# Designing an antibody against a Butyricicoccus DUF3846 protein

The target is a DUF3846 domain-containing protein from Butyricicoccus, and the sequence may cover only one domain. The binder is an antibody Fv.

Target: MCRMNVLMIDTEHRMYWDDVPNTLEALQAAVGGNIEVVPMDTHLCVICNEEDKLLGLPPVAAMPARRDVLCGPLVICRTTPDGEFTDAEEDDLYTVGEYLILVRCTEGDQ

Starting design: VH: QVQLVQSGAEVKKPGASVKVSCKASGYDFDYYLMHWVRQAPGQGLEWMGEIFPYNDNINYNEKFNTRVTMTRDTSTSTVYMELSSLRSEDTAVYYCVLVVLQFTHPAEEYWGQGTTVTVSS VL: DIQLTQSPSFLSASVGDRVTITCSASTSLKYLEWYQQKPGKAPKLLIYTTSTLDSGVPSRFSGSGSGTEFTLTISSLQPEDFATYYCHQYRSRQSTFGQGTKLEIK

Co-folded model of the target and the binder:
């Protein structure tokens, strides 16, 4: 199984590029549970914990176009037409900015 | 129960300014957007701008950017929209709109009752 | 600067008819919303994320589309569906409404 470059957003709102195995197990480890795939564009998605809200994971990003807040660590990558995950590219940061607004906790961060 | 209560109707002359208030109550959400939307008589909906209160970021429709100012008073949970240099085409109903981005509920949206602003000579 | 153009601007139909309203976007969109507004009332959200019905919205309403072309369909028009319908989008911190489609019952 090959590796892929992904954009990571952690629960402290740090954004960074990472090289990870292109496997379900690696993605599950990154988000801390079973994954949910949330489309941002035809070719770009956010992967989050499917039980993020039930588990009470910290809020990380608002996605107003979906009327939603995504919680816990996030993995951003592209999808192929046949539904496989693949590398995110630096140009994808523009699309991320169009769909996601990083949120901060209203307490304790100051 | 979430409520958005707007200030009362205004009659203004061309060239004046109007400031509409929207008091929000009955919610405990930190993740929401507050928008202002207007509708001229017999016309469609027109978005004027937004405040994202989590980071207190304000963003305007470019059409209004030089004439509209939005402010928030967190101590009273009130948002204000001020429109300056009024013209007759600014005659409209002005709505505040709260869009909830909460992770524990389905998407929710609340509209204020509307504030009629009439600009006439 | 995203523009939404609805078609038709005005529609007359009978109870029981299937009604389709289209919304064309000036750029490709992933998500689109539909609002209903009855006379003298504030708009009400019908559909978000292109095809998800808001709570309490009757199943005769449906949304579809992708890219630049989106549709709202009412499968069997009811008397209470007399209203003006708006498409709406939110992207890049900008909110845009279509010009509206006024639906009258014959």
């Amino acid at each position: 199984m090959c590796r892929m470059n992904v954009l990571m957003i952690d629960t402290e709102h740090r954004m960074y590029w990472d090289d990870v195995p292109n496997t379900l197990e690696a993605l599950q480890a990154a988000v801390g549970g079973n994954i949910e795939v949330v489309p941002m564009d035809t070719h770009l998605c956010v992967i989050c914990n499917e039980e993020d809200k039930l588990l009470g994971l910290p809020p990380v990003a608002a996605m107003p176009a979906r009327r939603d807040v995504l919680c816990g660590p996030l993995v951003i990558c592209r999808t192929t037409p046949d539904g496989e995950f693949t590398d995110a590219e630096e140009d994808d940061l523009y699309t991320v900015g169009e769909y996601l607004i990083l949120v901060r906790c209203t307490e304790g961060d100051q | 129960q979430v409520q958005l209560v707007q200030s009362g109707a205004e009659v203004k002359k061309p060239g004046a300014s109007v400031k509409v208030s929207c008091k929000a109550s009955g919610y405990d959400f930190d993740y929401y957007l507050m928008h202002w939307v207007r509708q001229a008589p017999g016309q469609g909906l027109e978005w004027m701008g937004e405040i994202f209160p989590y980071n207190d970021n304000i963003n305007y429709n470019e059409k209004f950017n030089t004439r509209v100012t939005m402010t928030r008073d967190t101590s009273t949970s009130t948002v204000y929209m001020e429109l300056s240099s009024l013209r007759s085409e600014d005659t409209a109903v002005y709505y505040c709109v709260l869009v909830v981005l909460q992770f524990t509920h389905p998407a929710e949206e609340y509209w204020g009752q509307g504030t009629t602003v009439t600009v006439s000579s | 600067d995203i523009q939404l153009t609805q078609s038709p601007s005005f529609l007359s139909a009978s109870v029981g008819d299937r009604v389709t309203i289209t919304c064309s976007a000036s750029t490709s969109l992933k998500y689109l919303e539909w609002y209903q507004q009855k006379p003298g009332k504030a708009p009400k959200l019908l559909i978000y994320t292109t095809s998800t019905l808001d709570s309490g919205v009757p199943s005769r309403f449906s949304g579809s589309g992708s890219g630049t072309e989106f549709t709202l369909t009412i499968s069997s028009l009811q008397p209470e569906d007399f209203a003006t319908y708006y498409c709406h989008q939110y992207r890049s911190r900008q909110s845009t409404f279509g010009q509206g489609t006024k639906l009258e019952i014959k």

The site spans target P39 to T42, P59 to C71 and E98 to T106, mixing nonpolar side chains with charges such as R67 and E98. Binder residues are marked heavy or light, and unmarked residues belong to the target. Numbering runs sequentially along each chain. All structures and binding effects here are computed, not measured.

## 1. Light K30H

What happens when histidine replaces this CDR-L1 lysine?

Prediction: Binding is stronger, and the variant becomes the working design. The lysine lies along P39, M40, D41 and Y99. Histidine keeps P39 and hydrogen-bonds to the D41 backbone, which may hold the loop more precisely than a flexible lysine can. The pose also shifts, so the benefit need not be local.

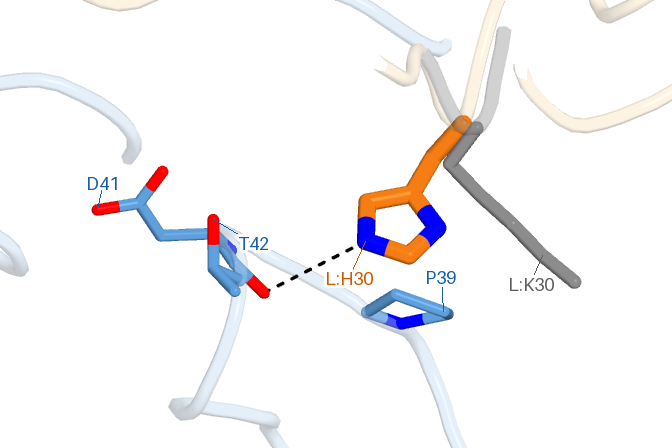
Light K30H near target P39, D41 and T42, with the old side chain gray, the new one orange and target residues blue. Only one of the repeated predictions is pictured each time, with dashes for its possible hydrogen bonds; the text follows the consensus of the predictions, so the two can differ.

## 2. Light Y31R

How does arginine fare at the next position?

Prediction: Light Y31R scores far below the working design. The tyrosine hydrogen-bonds to the P39 backbone and nestles among P39, M63, A65 and R66. The variant has no reliable pose to inspect, but a flexible cation plausibly suits this largely nonpolar patch poorly, especially beside R66.

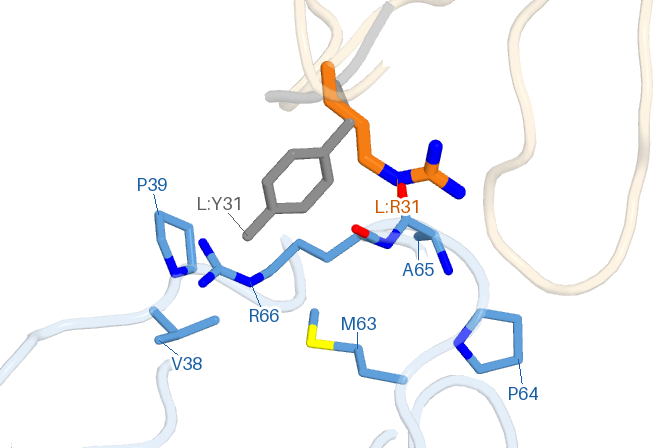
Light Y31R overlaid on the earlier pose, near target P39, M63, A65 and R66.

## 3. Light Y31S

What about a small hydroxyl side chain there?

Prediction: This swap is also computed to be very unfavorable, again without a dependable pose. Serine is probably too short to fill the ring's space or reach the P39 backbone.

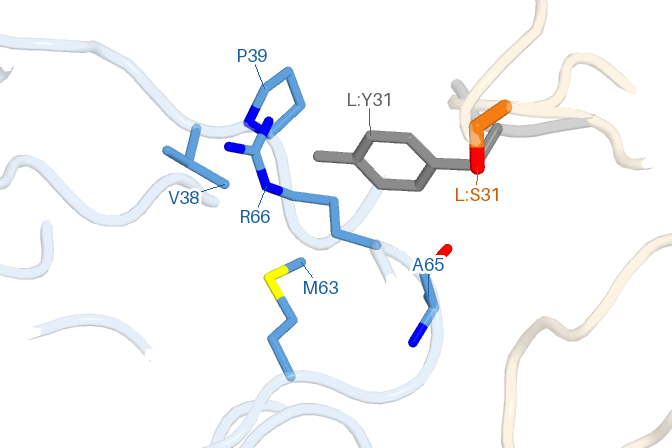
Light Y31S overlaid on the earlier pose, near target V38, P39, M63 and A65.

## 4. Heavy Y31R, heavy L101A, light Y90A

What follows from changing these CDR-H1, CDR-H3 and CDR-L3 residues together?

Prediction: Binding is much weaker. Heavy L101A keeps R67 but loses P64, while light Y90A keeps P64 but loses A65. Heavy position 31 only grazes the target before and after. Thinner packing around P64 is a possible cause, though the pose shifts and no swap is tested alone.

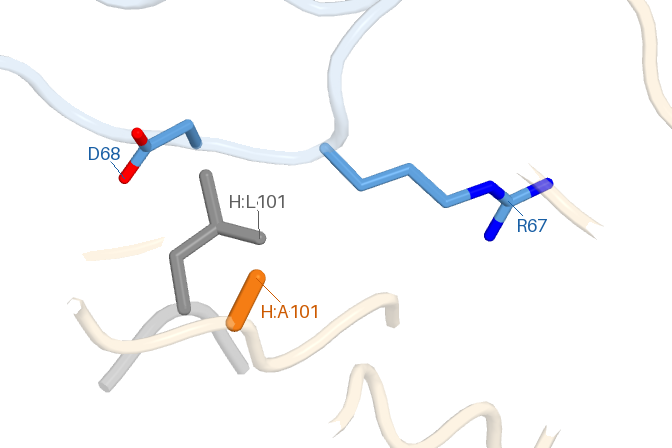
Heavy L101A beside target R67 and D68.

## 5. Heavy N57Y, heavy F103V, light R93S

What is the effect of one larger side chain and two smaller ones?

Prediction: The variant scores above the working design and replaces it. In CDR-H2, heavy Y57 reaches I101, where asparagine has no lasting contact. In CDR-H3, heavy V103 keeps V69 but gives up P59 and C71, and light S93 in CDR-L3 lets go of E98. The pose shifts, settling heavy Y31 against P59, V69 and target V103. Better aromatic cover of this nonpolar surface may explain the gain, but the credit belongs to the set.

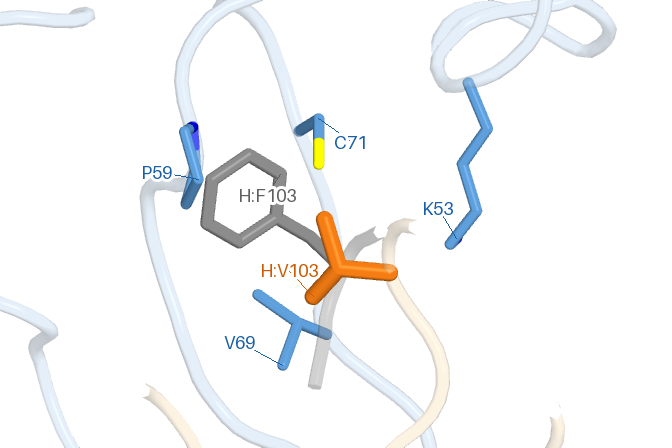
Heavy F103V among target K53, P59, V69 and C71.

## 6. Heavy Q102E, light Y90D, light R91S

How do the third loops respond to more negative charge?

Prediction: The combination is computed to be highly unfavorable. Light R91S removes a salt bridge to E98 and a hydrogen bond to Y99. Light Y90D trades a ring against P64 and A65 for a faint brush with A65. As the pose moves, heavy position 102 loses its backbone hydrogen bonds to R67 and V69. Any of these losses could matter.

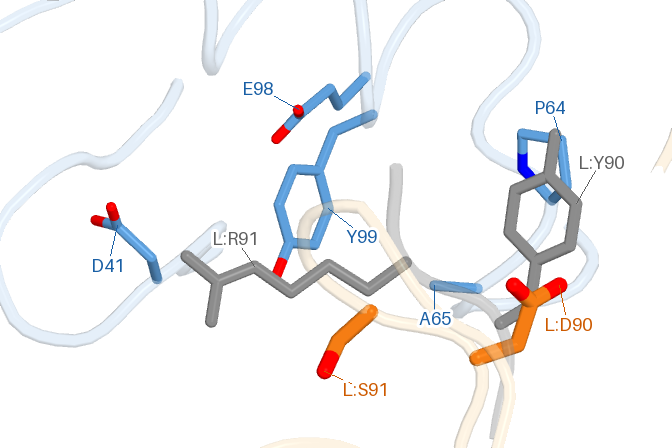
Light Y90D and R91S near target P64, A65, E98 and Y99.

## 7. Heavy D28T

What does neutralizing this CDR-H1 aspartate do?

Prediction: Binding is essentially unchanged, and the working design stays. Neither residue makes sustained contact with the target. A new hydrogen bond from light S92 to the E98 backbone brings no evident benefit.

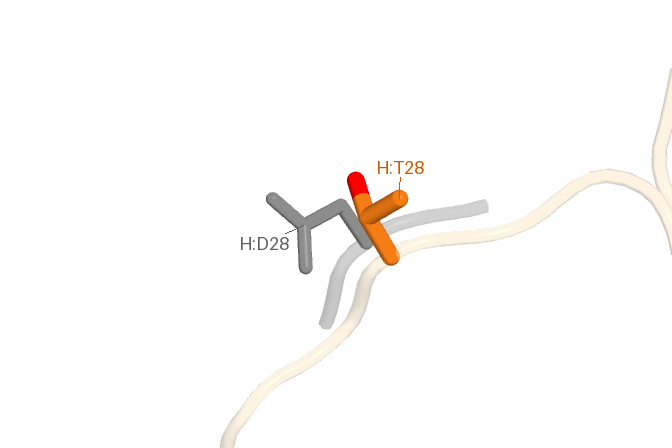
Heavy D28T, with no target residue close enough to draw.

## 8. Heavy N55F, heavy V103D, light Y48D

How do a new ring and two aspartates combine?

Prediction: The variant scores about level with the working design and is not kept. Heavy N55F exchanges a hydrogen bond to the L102 backbone for broad packing that includes P59, I101 and target V103. Heavy D103 gains a backbone hydrogen bond with R67 but sits near the like-charged D68, and light Y48D abandons R67. Gains and losses may cancel.

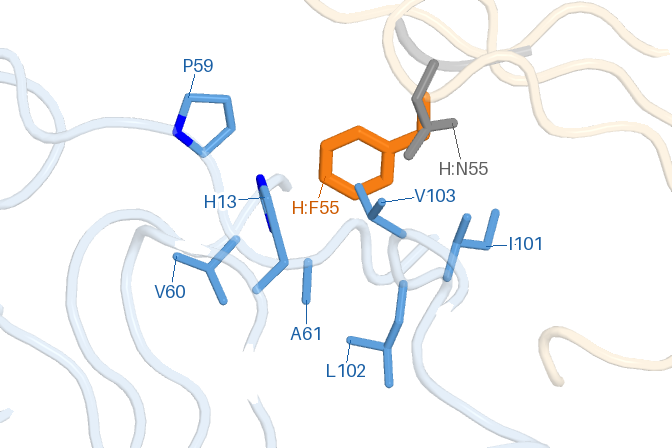
Heavy N55F among target H13, P59, I101, L102 and V103.

## 9. Light E33Y

What if this CDR-L1 glutamate becomes tyrosine?

Prediction: Binding is far weaker. The glutamate forms a salt bridge with R67. Tyrosine rests against R67 and hydrogen-bonds to the A65 backbone, but it offers no countercharge, and light Y48 loses its own R67 contact. This single swap suggests that the enclosed arginine needs an acidic partner here.

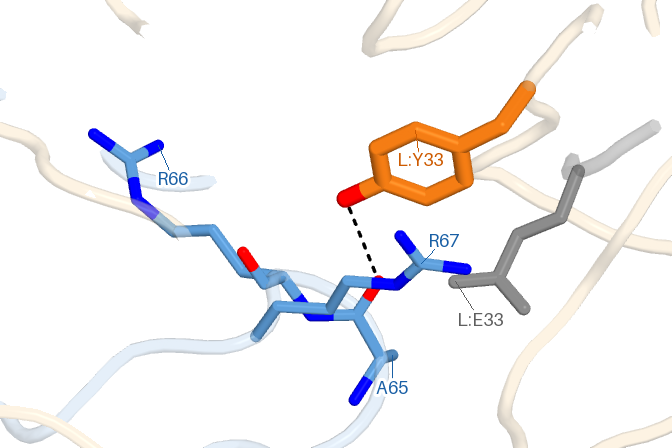
Light E33Y beside target A65, R66 and R67.

## 10. Heavy Y31V, heavy E109W, light Y31W

What comes of a valine and two tryptophans?

Prediction: The variant falls far below the working design. Heavy E109W in CDR-H3 turns another R67 salt bridge into simple packing. Light W31 keeps the tyrosine's neighbors and adds Y99, but lacks the hydrogen bond to P39. Heavy V31 no longer reaches P59. Added bulk apparently cannot offset these combined losses.

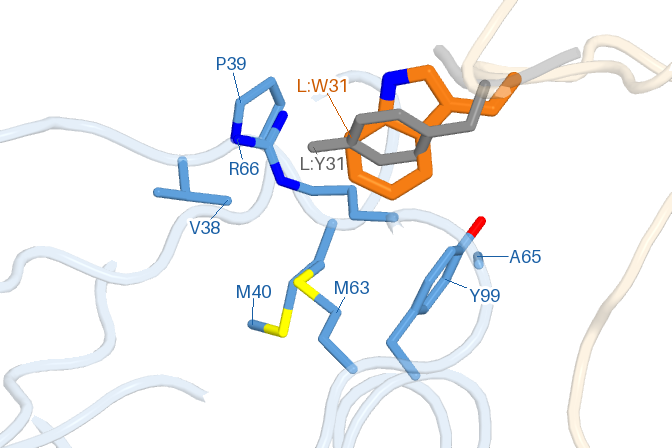
Light Y31W among target P39, M63, A65, R66 and Y99.

## 11. Heavy Y57V, light H30S, light E33G

What happens when all three side chains shrink?

Prediction: Binding is much weaker. Heavy V57 loses I101, light S30 keeps P39 but loses D41, and light G33 cannot pair with R67. The missing salt bridge echoes variant 9, although the other swaps may contribute.

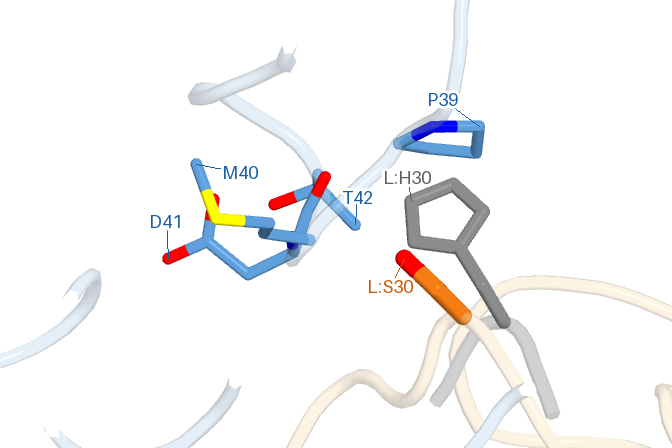
Light H30S near target P39, M40, D41 and T42.

## 12. Heavy Y57F, heavy V99T, light Y31F

What is the effect of removing two hydroxyls and adding another?

Prediction: The variant scores below the working design. Both phenylalanines preserve the tyrosines' packing, but light F31 cannot hydrogen-bond to the P39 backbone. Heavy T99 in CDR-H3 only skims R67, where valine fits against it. The milder drop than in variants 2 and 3 suggests that the ring at light 31 matters, with its hydroxyl possibly adding more.

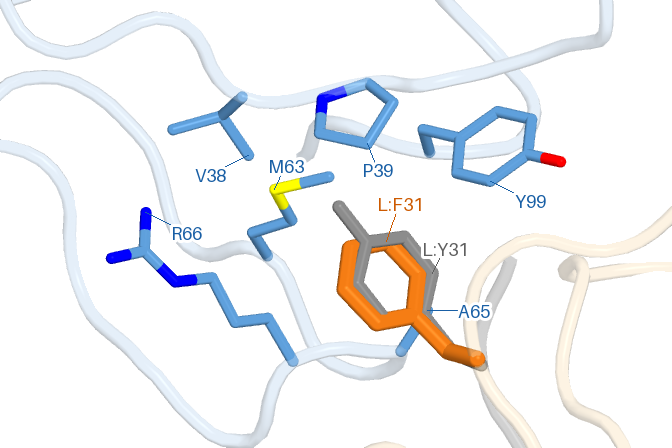
Light Y31F among target P39, M63, A65 and R66.

## 13. Heavy Y57D, light E33F, light Y90A

How does the interface respond when one ring is added and two are removed?

Prediction: These swaps are computed to be very unfavorable, and no trustworthy pose emerges. They replace the residues that cover I101, pair with R67, and lie against P64 and A65. Losing the light E33 charge is again a suspect, but there are no new contacts to check.

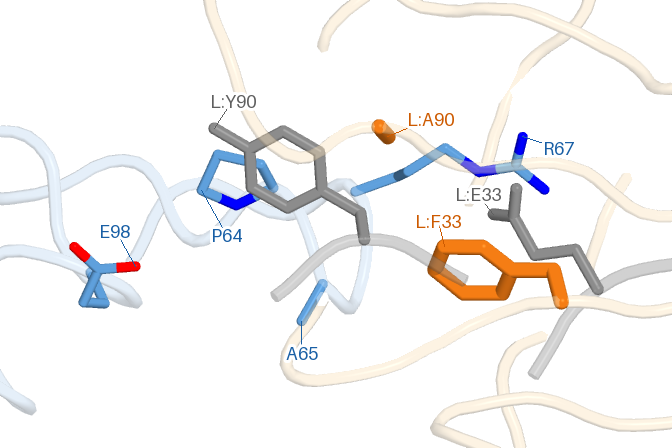
Light E33F and Y90A near target P64, A65, R67 and E98.

## 14. Heavy Y31F, heavy Y54K, heavy V99A

What does one swap in each heavy loop do?

Prediction: Binding is far weaker. Heavy F31 loses V69, and heavy A99 scarcely reaches R67. Heavy K54 gains hydrogen bonds to the R104 and C105 backbone, but gives up the tyrosine's contact with target V103 and puts a positive charge near R104. Lost nonpolar packing may outweigh the new bonds, though the contacts do not single out a cause.

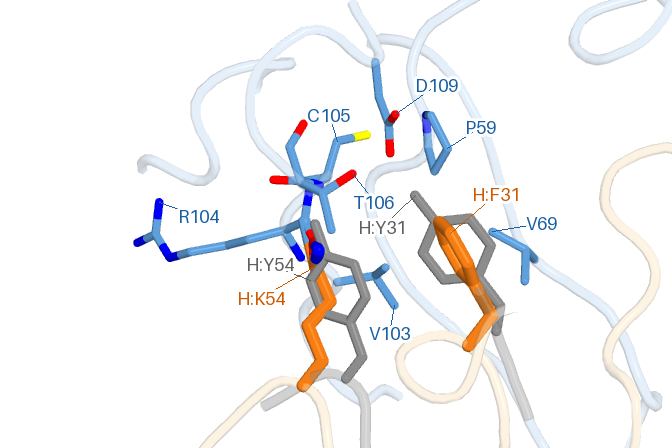
Heavy Y31F and Y54K near target P59, V69, V103, R104 and C105.

## 15. Light S28E

What does a longer, acidic residue do here in CDR-L1?

Prediction: Binding is about the same, so the swap is not kept. Glutamate makes fuller contact with T42 than serine does, but this peripheral touch seems to add little.

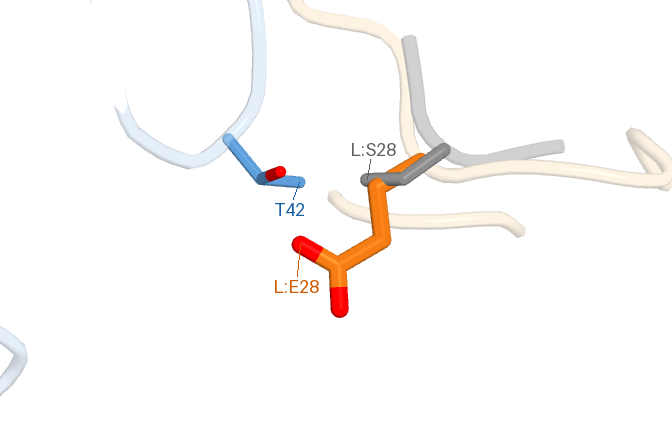
Light S28E beside target T42.

## The resulting design

The best design is variant 5, carrying light K30H, heavy N57Y, heavy F103V and light R93S. Its predicted binding is far stronger than that of the starting design, and its interface is modelled with confidence.

Final design: VH: QVQLVQSGAEVKKPGASVKVSCKASGYDFDYYLMHWVRQAPGQGLEWMGEIFPYNDYINYNEKFNTRVTMTRDTSTSTVYMELSSLRSEDTAVYYCVLVVLQVTHPAEEYWGQGTTVTVSS VL: DIQLTQSPSFLSASVGDRVTITCSASTSLHYLEWYQQKPGKAPKLLIYTTSTLDSGVPSRFSGSGSGTEFTLTISSLQPEDFATYYCHQYRSSQSTFGQGTKLEIK

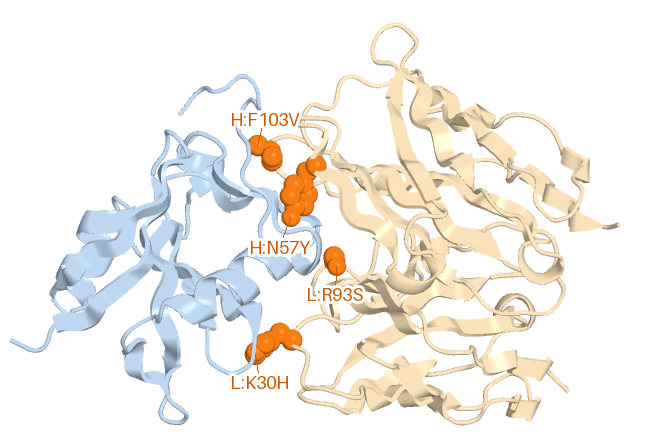
The final complex, with the target pale blue, the binder pale orange and side chains that differ from the start as orange spheres.

## What this target wants

The predictions favor acidic partners for R67, at light E33 and probably heavy E109, with heavy V99, heavy L101 and light Y48 packed around the arginine. They favor tyrosine at light 31, to fill the patch by M63 and bond to the P39 backbone, and histidine at light 30 beside D41.

With less certainty, because these positions change only in combination, they favor aromatic cover from heavy Y31, Y54 and Y57 over P59, V69, I101 and target V103. The same goes for light Y90 against P64 and A65, and a positive light R91 opposite E98.

They disfavor removing the charges around R67, putting arginine or serine at light 31, and shrinking several contact residues at once. The swaps tried at heavy 28 and light 28 make little predicted difference.